The target is an MBL fold metallo-hydrolase from Chloroflexota.

Target sequence: MGQFHRTQVGNAELIALQDSWAVVPPSFFYPDVPVDAWADYREFLDANGNLTHNIGAWLVVSEGNAILVDTGLGGRPVATPLGEAPALPSVMEAAGAKPEDIDRVVYTHLHFDHTGWNTIDDAGAAIPLFPNARHVVQRAEWNYWSGSDELRAVAQYDNVLWPIESAGLLDLVEGEYAVTSELVALPTPGHTPGHVSFVLASAGERAYLIGDVAHQPVQVREDGWTDVGAVDSVAATATRKALFARIEEESALIAGGHFPFPGLGHAVSGESGRTFRPLSAGP

Starting binder sequence: GLTPEQQQQLKDFMDFYQMVIDNTKDEVKKSRDAGDKFDLKTNQSNLLHFKIIAKQFKRQRLKLFQ

The predicted pose of the binder on its target:
């Protein structure tokens, strides 16, 4: 049941694409958060006390370019029980974009649930799924995951990274980088060393595609809660606090790929602190 | 040390990850037996990933078991 959701950010389109999702106990992602701390946050849990972990990507249409942000989990489900088989290519097509229509693929980071559809299996060979796309990766992120045999193995280098590099499709960038005049990569390190978020700014409207700066909307309020997946949890926490303060100050839209689908909303301050307020379902 | 409730929460985490590791080992075996090179590489990578998470979590928590 992969879904998509369109929204407009100024003159750009921002389309949430659901590759897959899983229902997991809170302790799976937040093993250091005591069970009783969730008593104040039942609104973030389902009737069984579990979290929904979305596996999402984004299609941005900006200045006539089709830009895919992250590529999901890929066609082989991991052993973690998924609610749906990964479906990014069919979800993209339902949203009006074939793989050959993608002009650029850009990455928040290179964990395996963000690179999985980079390639498909063609008779045992991993070939690029997005044949016309340049792939834009932060140099620090590429260097980290390609920097040892172990890190390459964890990153699925042979299946999802090397075919892109060997096809001559890779562009390594540094610091803040403009993908279009409206879409800018912003370094947000910690979850991984070269992690970036994307700022989509158009006609006075702003959205932050946050990547894995946060994984659940409760972290908009509990910005000190650390997930199990961060390479540097101290840096990730500092980054999260700074980014959400910036997002709140700007009244910008949050786009969280792991937030329950579609993962869109605002940070709203009240007397009890900052909270995530989802957008109403539209149109 | 940890309270009994904290110890149980950590055990539940490790048991869940061990289940994921065991299931991924099964997928490695299936893809190897089928001669599916693409899936084998993916499953081997996933196995390594989950083992590293579980190992790092356990190592970080050794100090909490003091």
């Amino acid at each position: 049941m992969g879904q998509f959701h369109r929204t407009q950010v100024g003159n750009a389109e921002l389309i949430a694409l659901q590759d897959s999702w899983a229902v997991v106990p809170p302790s799976f992602f937040y093993p250091d958060v005591p069970v009783d701390a969730w008593a104040d946050y039942r609104e973030f849990l389902d009737a069984n006390g579990n979290l929904t972990h979305n596996i999402g990507a984004w299609l941005v249409v900006s200045e006539g370019n089709a830009i895919l942000v992250d590529t999901g989990l890929g066609g082989r489900p991991v052993a973690t029980p998924l609610g749906e088989a990964p479906a990014l290519p069919s979800v993209m097509e339902a949203a009006g974009a074939k793989p050959e229509d993608i002009d650029r693929v850009v990455y928040t980071h290179l964990h395996f649930d963000h690179t999985g559809w980079n390639t498909i299996d063609d008779a045992g060979a991993a070939i690029p799924l997005f044949p016309n796309a340049r792939h834009v990766v932060q140099r620090a992120e590429w260097n980290y995951w390609s920097g040892s045999d172990e890190l390459r193995a964890v990153a699925q280098y042979d299946n999802v990274l090397w075919p892109i590099e060997s096809a001559g499709l890779l562009d390594l960038v540094e610091g803040e980088y403009a993908v279009t005049s409206e879409l800018v990569a912003l370094p947000t390190p910690g979850h991984t060393p070269g992690h970036v978020s994307f700022v989509l700014a158009s006609a006075g409207e702003r959205a932050y595609l946050i990547g894995d700066v946060a994984h659940q909307p409760v972290q908009v309020r509990e910005d000190g809660w650390t997930d199990v997946g961060a390479v540097d949890s101290v840096a990730a926490t500092a980054t999260r606090k700074a980014l959400f303060a910036r997002i709140e100050e700007e009244s910008a839209l949050i786009a969280g790929g792991h937030f329950p689908f579609p993962g869109l909303g605002h940070a709203v301050s009240g007397e009890s602190g900052r909270t995530f307020r989802p957008l109403s379902a539209g149109p | 040390g940890l309270t009994p409730e904290q110890q149980q929460q950590l055990k539940d985490f490790m048991d869940f990850y061990q289940m994921v590791i065991d299931n991924t080992k099964d997928e490695v075996k299936k893809s190897r037996d089928a001669g599916d090179k693409f899936d084998l590489k993916t499953n081997q990578s996933n196995l390594l990933h989950f083992k590293i998470i579980a190992k790092q979590f356990k190592r970080q928590r050794l100090k909490l078991f003091q």

All structures and binding outcomes described here were predicted by computer, and none was measured.

The first design made the mutation p.Phe38Ser in the starting binder, which served as the baseline. Phe38, on helix 2, lay against target Ile120, Asp121, Ala126 and Asn159, with a backbone hydrogen bond to Asn159. The modelled interface deteriorated. Ser38 only grazed target Gly124, the binder shifted, and its Thr42 lost a hydrogen bond to target Asn159. Serine was probably too small to hold this end of the helix in place.

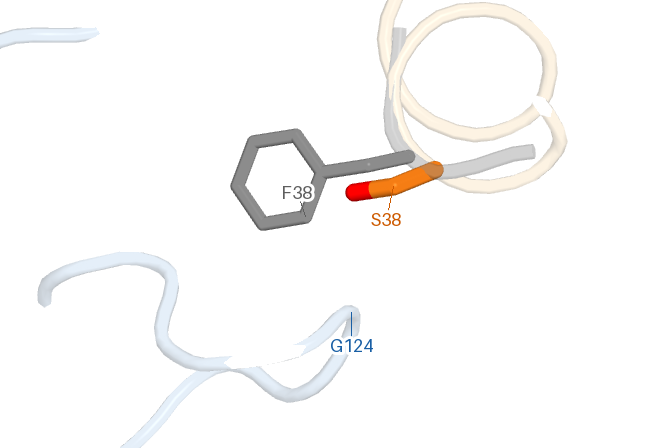
The p.Phe38Ser site near target Gly124, with the old binder laid onto the new pose, the old side chain gray, the new one orange and the target blue. These views use one predicted model apiece and draw its polar contacts as dashes; the text counts only contacts that most of the models share.

On helix 1, p.Asn23Val replaced a residue that only just reached target Ala79. It was predicted to be tolerated, and the baseline stayed as it was. Val23 sat more fully against Ala79, but this small nonpolar contact apparently added little.

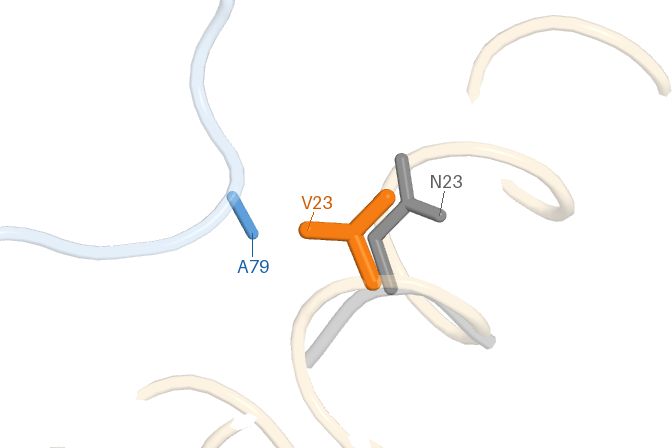
The p.Asn23Val site with target Ala79.

The mutation p.Lys41Met removed the charge from a helix 2 side chain resting on target Asn159. The prediction was that it would be damaging. Met41 still met Asn159 and also reached target Asp158. Lysine's positive charge may have suited this acidic neighbourhood, although it had formed no salt bridge.

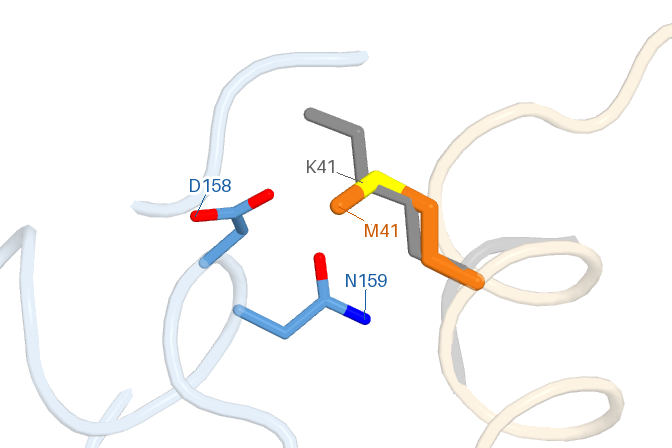
The p.Lys41Met site with target Asp158 and Asn159.

One position along, p.Thr42Ile changed the threonine that hydrogen-bonded to target Asn159. The modelled interface was about as good as before, and threonine was retained. In a shifted pose, Ile42 lay against target Arg76 and Asn159, while binder Phe38 reached target Gly124 and Ala125. The added packing may have offset the lost hydrogen bond.

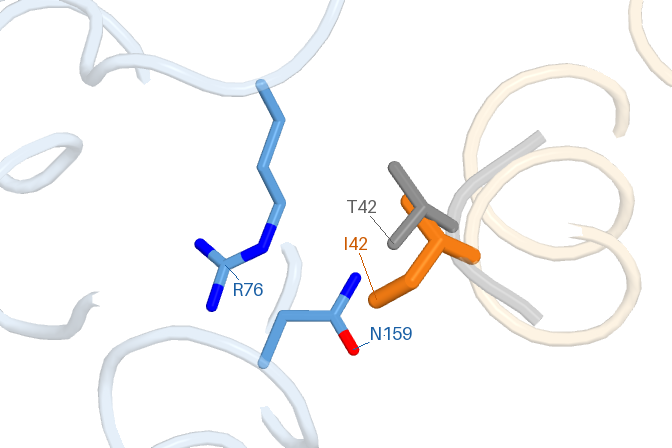
The p.Thr42Ile site with target Arg76 and Asn159, the old binder laid onto the new pose.

In p.Phe16Ile, a helix 1 ring touching target Phe28 gave way to a branched aliphatic side chain. The modelled interface improved, and this design became the baseline. Ile16 contacted target Pro25 as well as Phe28. Elsewhere, binder Phe57 reached target Val228, and binder Phe13 left target Phe28. The smaller residue perhaps let the neighbouring hydrophobic groups settle more comfortably.

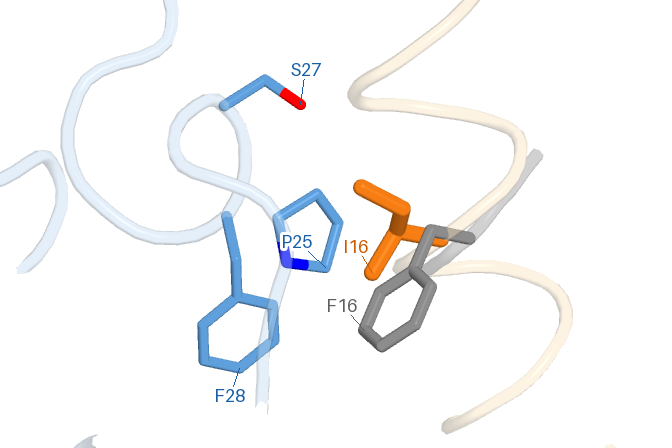
The p.Phe16Ile site with target Pro25, Ser27 and Phe28.

The next design carried p.Asn46Asp/p.Phe57Ala, both on helix 2. Asn46 had hydrogen-bonded to target Gln156, and Phe57 had covered target Pro31, Asp32 and Val228. The pair was predicted to be advantageous and joined Ile16 in the baseline. Asp46 touched target Phe112 and formed a salt bridge with target Arg76, which lost its bridge to binder Asp39. Ala57 kept only the Pro31 contact, while binder Val20 and Glu27 reached target Pro81 and Pro77, respectively. A better-placed partner for the arginine, less bulk at position 57, or both could explain the gain, since neither mutation was tried alone.

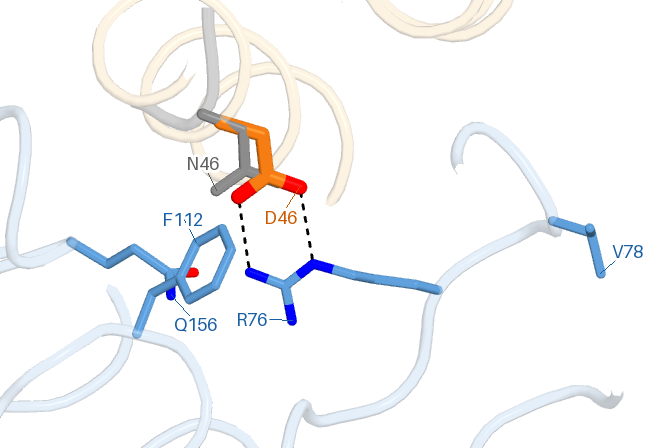
The p.Asn46Asp site with target Arg76, Val78, Phe112 and Gln156.

In the loop between the binder's helices, p.Asp36Tyr replaced an aspartate lying near the like-charged target Asp121. It was predicted to be severely damaging. The binder could no longer be placed reliably on the target, so there were no trustworthy contacts to explain the result. Aspartate may have supported the loop's shape, or tyrosine may have been too large for the site.

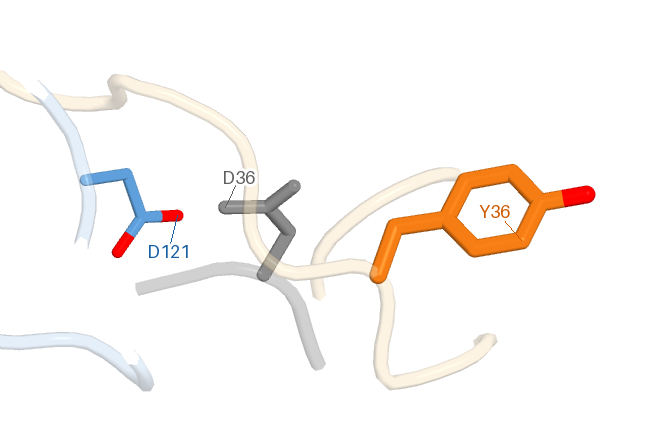
The p.Asp36Tyr site with target Asp121, the variant laid onto the earlier design's pose.

With p.Ile16Phe/p.Gln56Lys, the ring returned to position 16, where isoleucine touched target Phe28, and lysine replaced a helix 2 glutamine resting on target Val228. The modelled interface held level, leaving the baseline unchanged. Phe16 spread across target Val24, Pro25, Phe28 and Thr80. Lys56 stayed against target Val228 and hydrogen-bonded to the target backbone there and at Ala230. Given the earlier preference for isoleucine, these bonds may have compensated for the ring, though that preference could also have faded in the newer baseline.

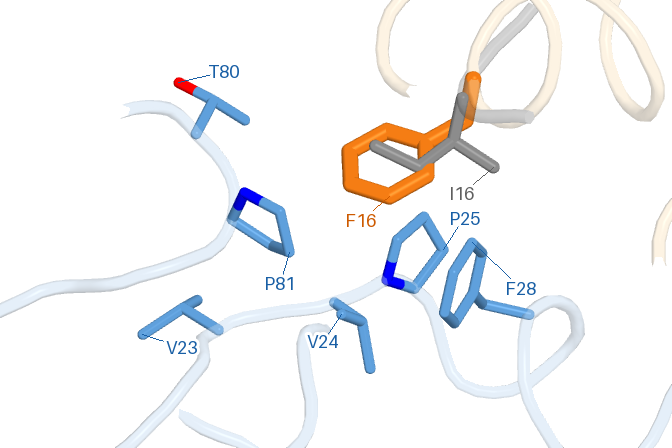
The p.Ile16Phe site with target Val23, Val24, Pro25, Phe28, Thr80 and Pro81.

The mutation p.Leu48Ile altered the branching of a helix 2 residue that leaned on target Ala153 and Val154. Predicted to be tolerated, it was not carried forward. Ile48 merely brushed those residues, but binder His49 gained contact with target Val154, possibly making up the difference.

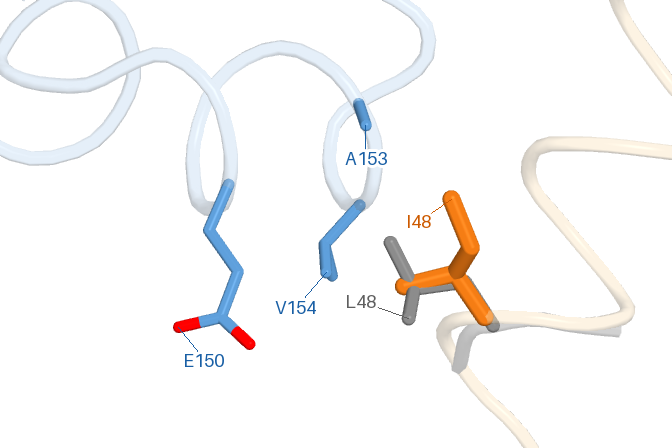
The p.Leu48Ile site with target Glu150, Ala153 and Val154.

Also on helix 2, p.Asn43Tyr put a ring where asparagine had made no consistent contact with the target. The modelled interface neither improved nor deteriorated, so the baseline stood. Tyr43 lay against target Arg76, but binder Glu27 parted from target Pro77 and binder Ile52 from target Glu150. The gains and losses seemed to cancel.

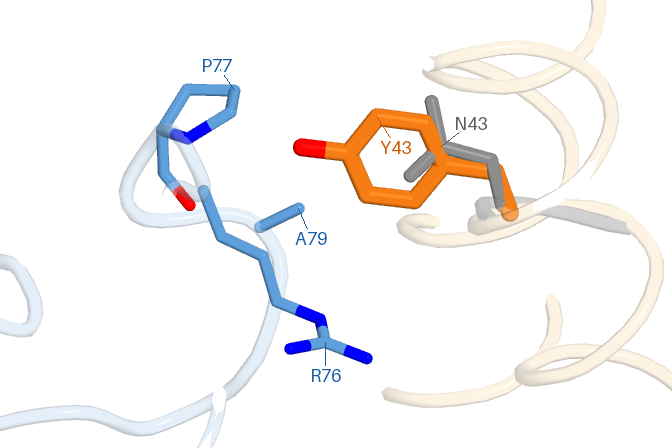
The p.Asn43Tyr site with target Arg76, Pro77 and Ala79.

The design p.Asn23Tyr/p.Ile53Tyr placed a tyrosine on each helix, where Asn23 touched target Ala79 and Ile53 touched target Val228. Together they were predicted to be tolerated, and neither was kept. Tyr23 met target Val78 and Pro81, while Tyr53 covered target Val228 and Gly229. These target loops appeared to have room for rings without rewarding the extra bulk overall.

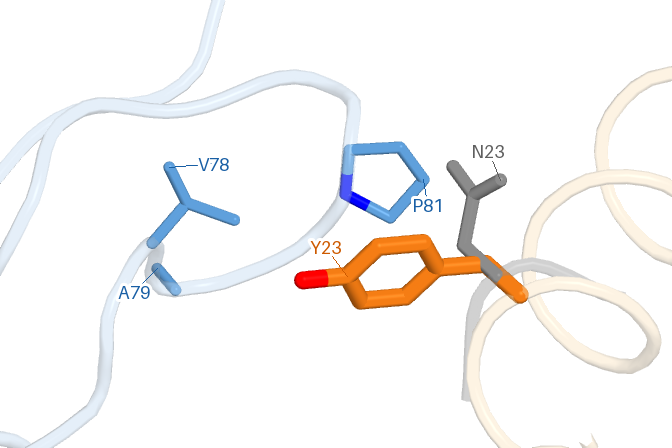
The p.Asn23Tyr site with target Val78, Ala79 and Pro81.

In p.His49Trp/p.Gln56Phe, two helix 2 residues were enlarged: His49, which lay against target Phe112, and Gln56, against target Val228. The predicted effect was neutral, and the baseline remained. Trp49 added target His111 and Val154, and Phe56 stayed on Val228, but binder Val20 and Leu48 lost touch with target Pro81 and Ala153, respectively. The larger side chains probably just redistributed the packing.

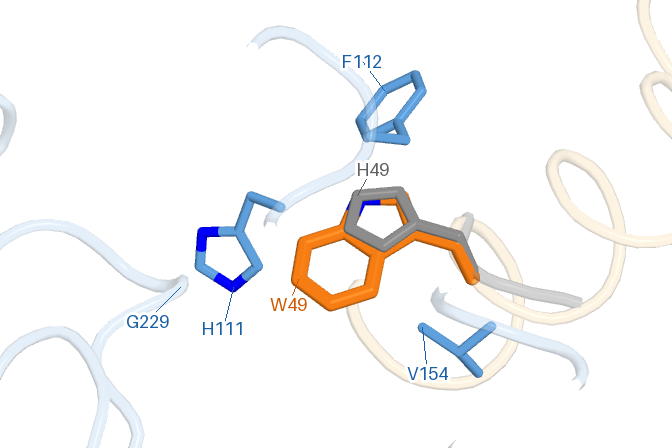
The p.His49Trp site with target His111, Phe112, Val154 and Gly229.

Further along helix 2, p.Ile52Arg/p.Ala57Val changed residues touching target Glu150 and Pro31, respectively. The modelled interface deteriorated, even though Arg52 formed a salt bridge with Glu150 and reached target Val154, and Val57 added target Val228. Binder Val20 lost target Pro81. The bridge may not have repaid the cost of immobilising arginine and stripping away its water, or position 57 may have preferred a small residue. The two effects were not separated.

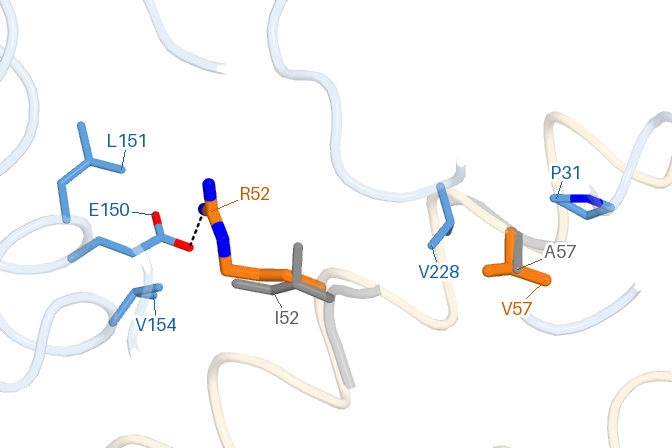
The p.Ile52Arg/p.Ala57Val sites with target Pro31, Glu150, Leu151, Val154 and Val228.

The design p.Ile16Tyr/p.Phe38Ser altered both the isoleucine on target Phe28 and the ring lying across target Ile120, Asp121, Ala126 and Asn159. Here the modelled interface deteriorated sharply. Tyr16 contacted target Pro25 and Phe28, while Ser38 offered a hydrogen bond to Asp121 in place of the ring's broad contact. Serine had been damaging alone in the starting binder and likely contributed again, but tyrosine's share of the larger loss remained unknown.

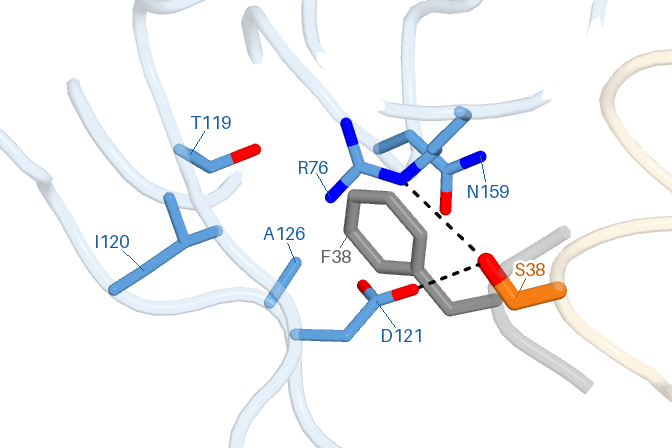
The p.Phe38Ser site with target Arg76, Thr119, Ile120, Asp121, Ala126 and Asn159.

With p.Phe38Lys, a long, positively charged side chain replaced the ring on that same target patch. This was predicted to be damaging. Lys38 kept the backbone hydrogen bond to target Asn159 and touched target Asp121 without forming a salt bridge, but it lost target Ile120 and Ala126. As with serine, the likely shortfall was a broad nonpolar surface.

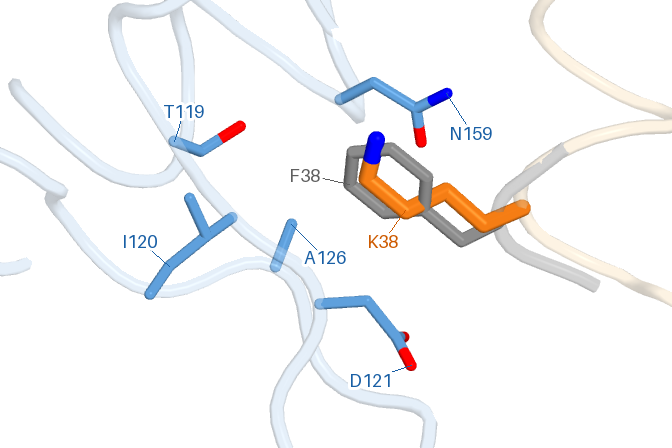
The p.Phe38Lys site with target Thr119, Ile120, Asp121, Ala126 and Asn159.

On helix 1, p.Phe13Asn/p.Tyr17Phe changed Phe13, which touched target Ser27 and Pro31, and Tyr17, which lay against target Phe28 and hydrogen-bonded to its backbone. The pair was predicted to be tolerated and was not adopted. Asn13 hydrogen-bonded to the side chain and backbone of Ser27, while Phe17 kept the Phe28 contact without the hydroxyl's bond. New polar contacts at one site may have balanced what was lost.

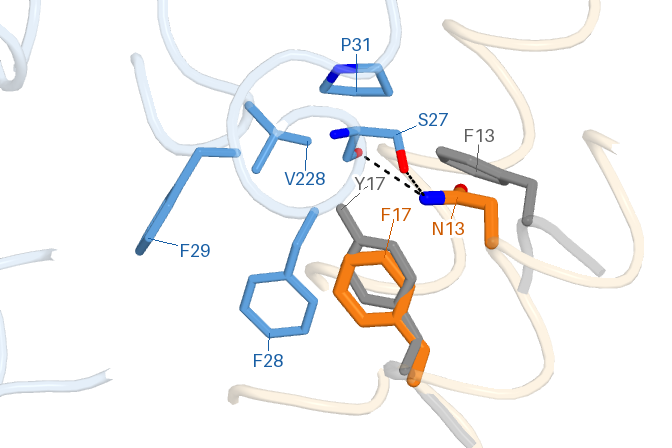
The p.Phe13Asn/p.Tyr17Phe sites with target Ser27, Phe28, Phe29, Pro31 and Val228.

The best design overall carried p.Phe16Ile/p.Asn46Asp/p.Phe57Ala. Its interface was modelled with confidence and ranked far above that of the starting binder.

Final binder sequence: GLTPEQQQQLKDFMDIYQMVIDNTKDEVKKSRDAGDKFDLKTNQSDLLHFKIIAKQAKRQRLKLFQ

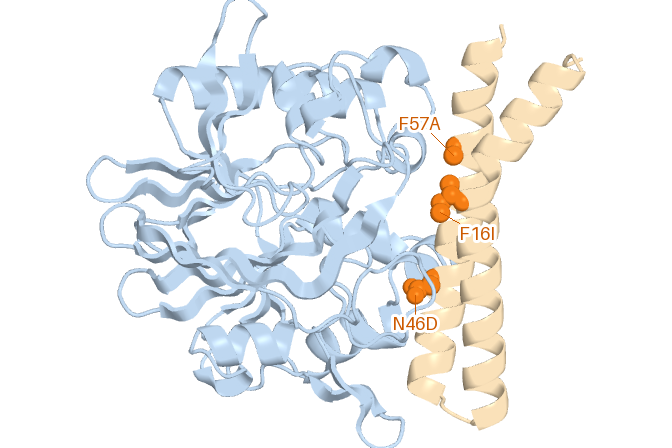
The whole final complex, with the target pale blue, the binder pale orange and the side chains that differ from the start as orange spheres.

The predictions favored a broad hydrophobic side chain at binder position 38, where phenylalanine covered target Ile120, Asp121, Ala126 and Asn159. They also favored isoleucine at 16 against target Phe28 and, as a pair, aspartate at 46 bridging to target Arg76 with a small alanine at 57 beside target Pro31. Binder Ser45 and Phe50 supported the modelled interface at target Ala153 and Phe112, respectively, but were never varied. Binder positions 13, 17, 23, 42, 43, 48, 49, 53 and 56 accepted the replacements tried, several only in pairs, with no net gain even where contacts were added.

The predictions disfavored serine or lysine at binder position 38, methionine in place of Lys41, and arginine at 52 combined with valine at 57. They weighed heavily against tyrosine at 16 combined with serine at 38, and against tyrosine in place of the binder's loop residue Asp36, despite that aspartate's apparently awkward position near target Asp121.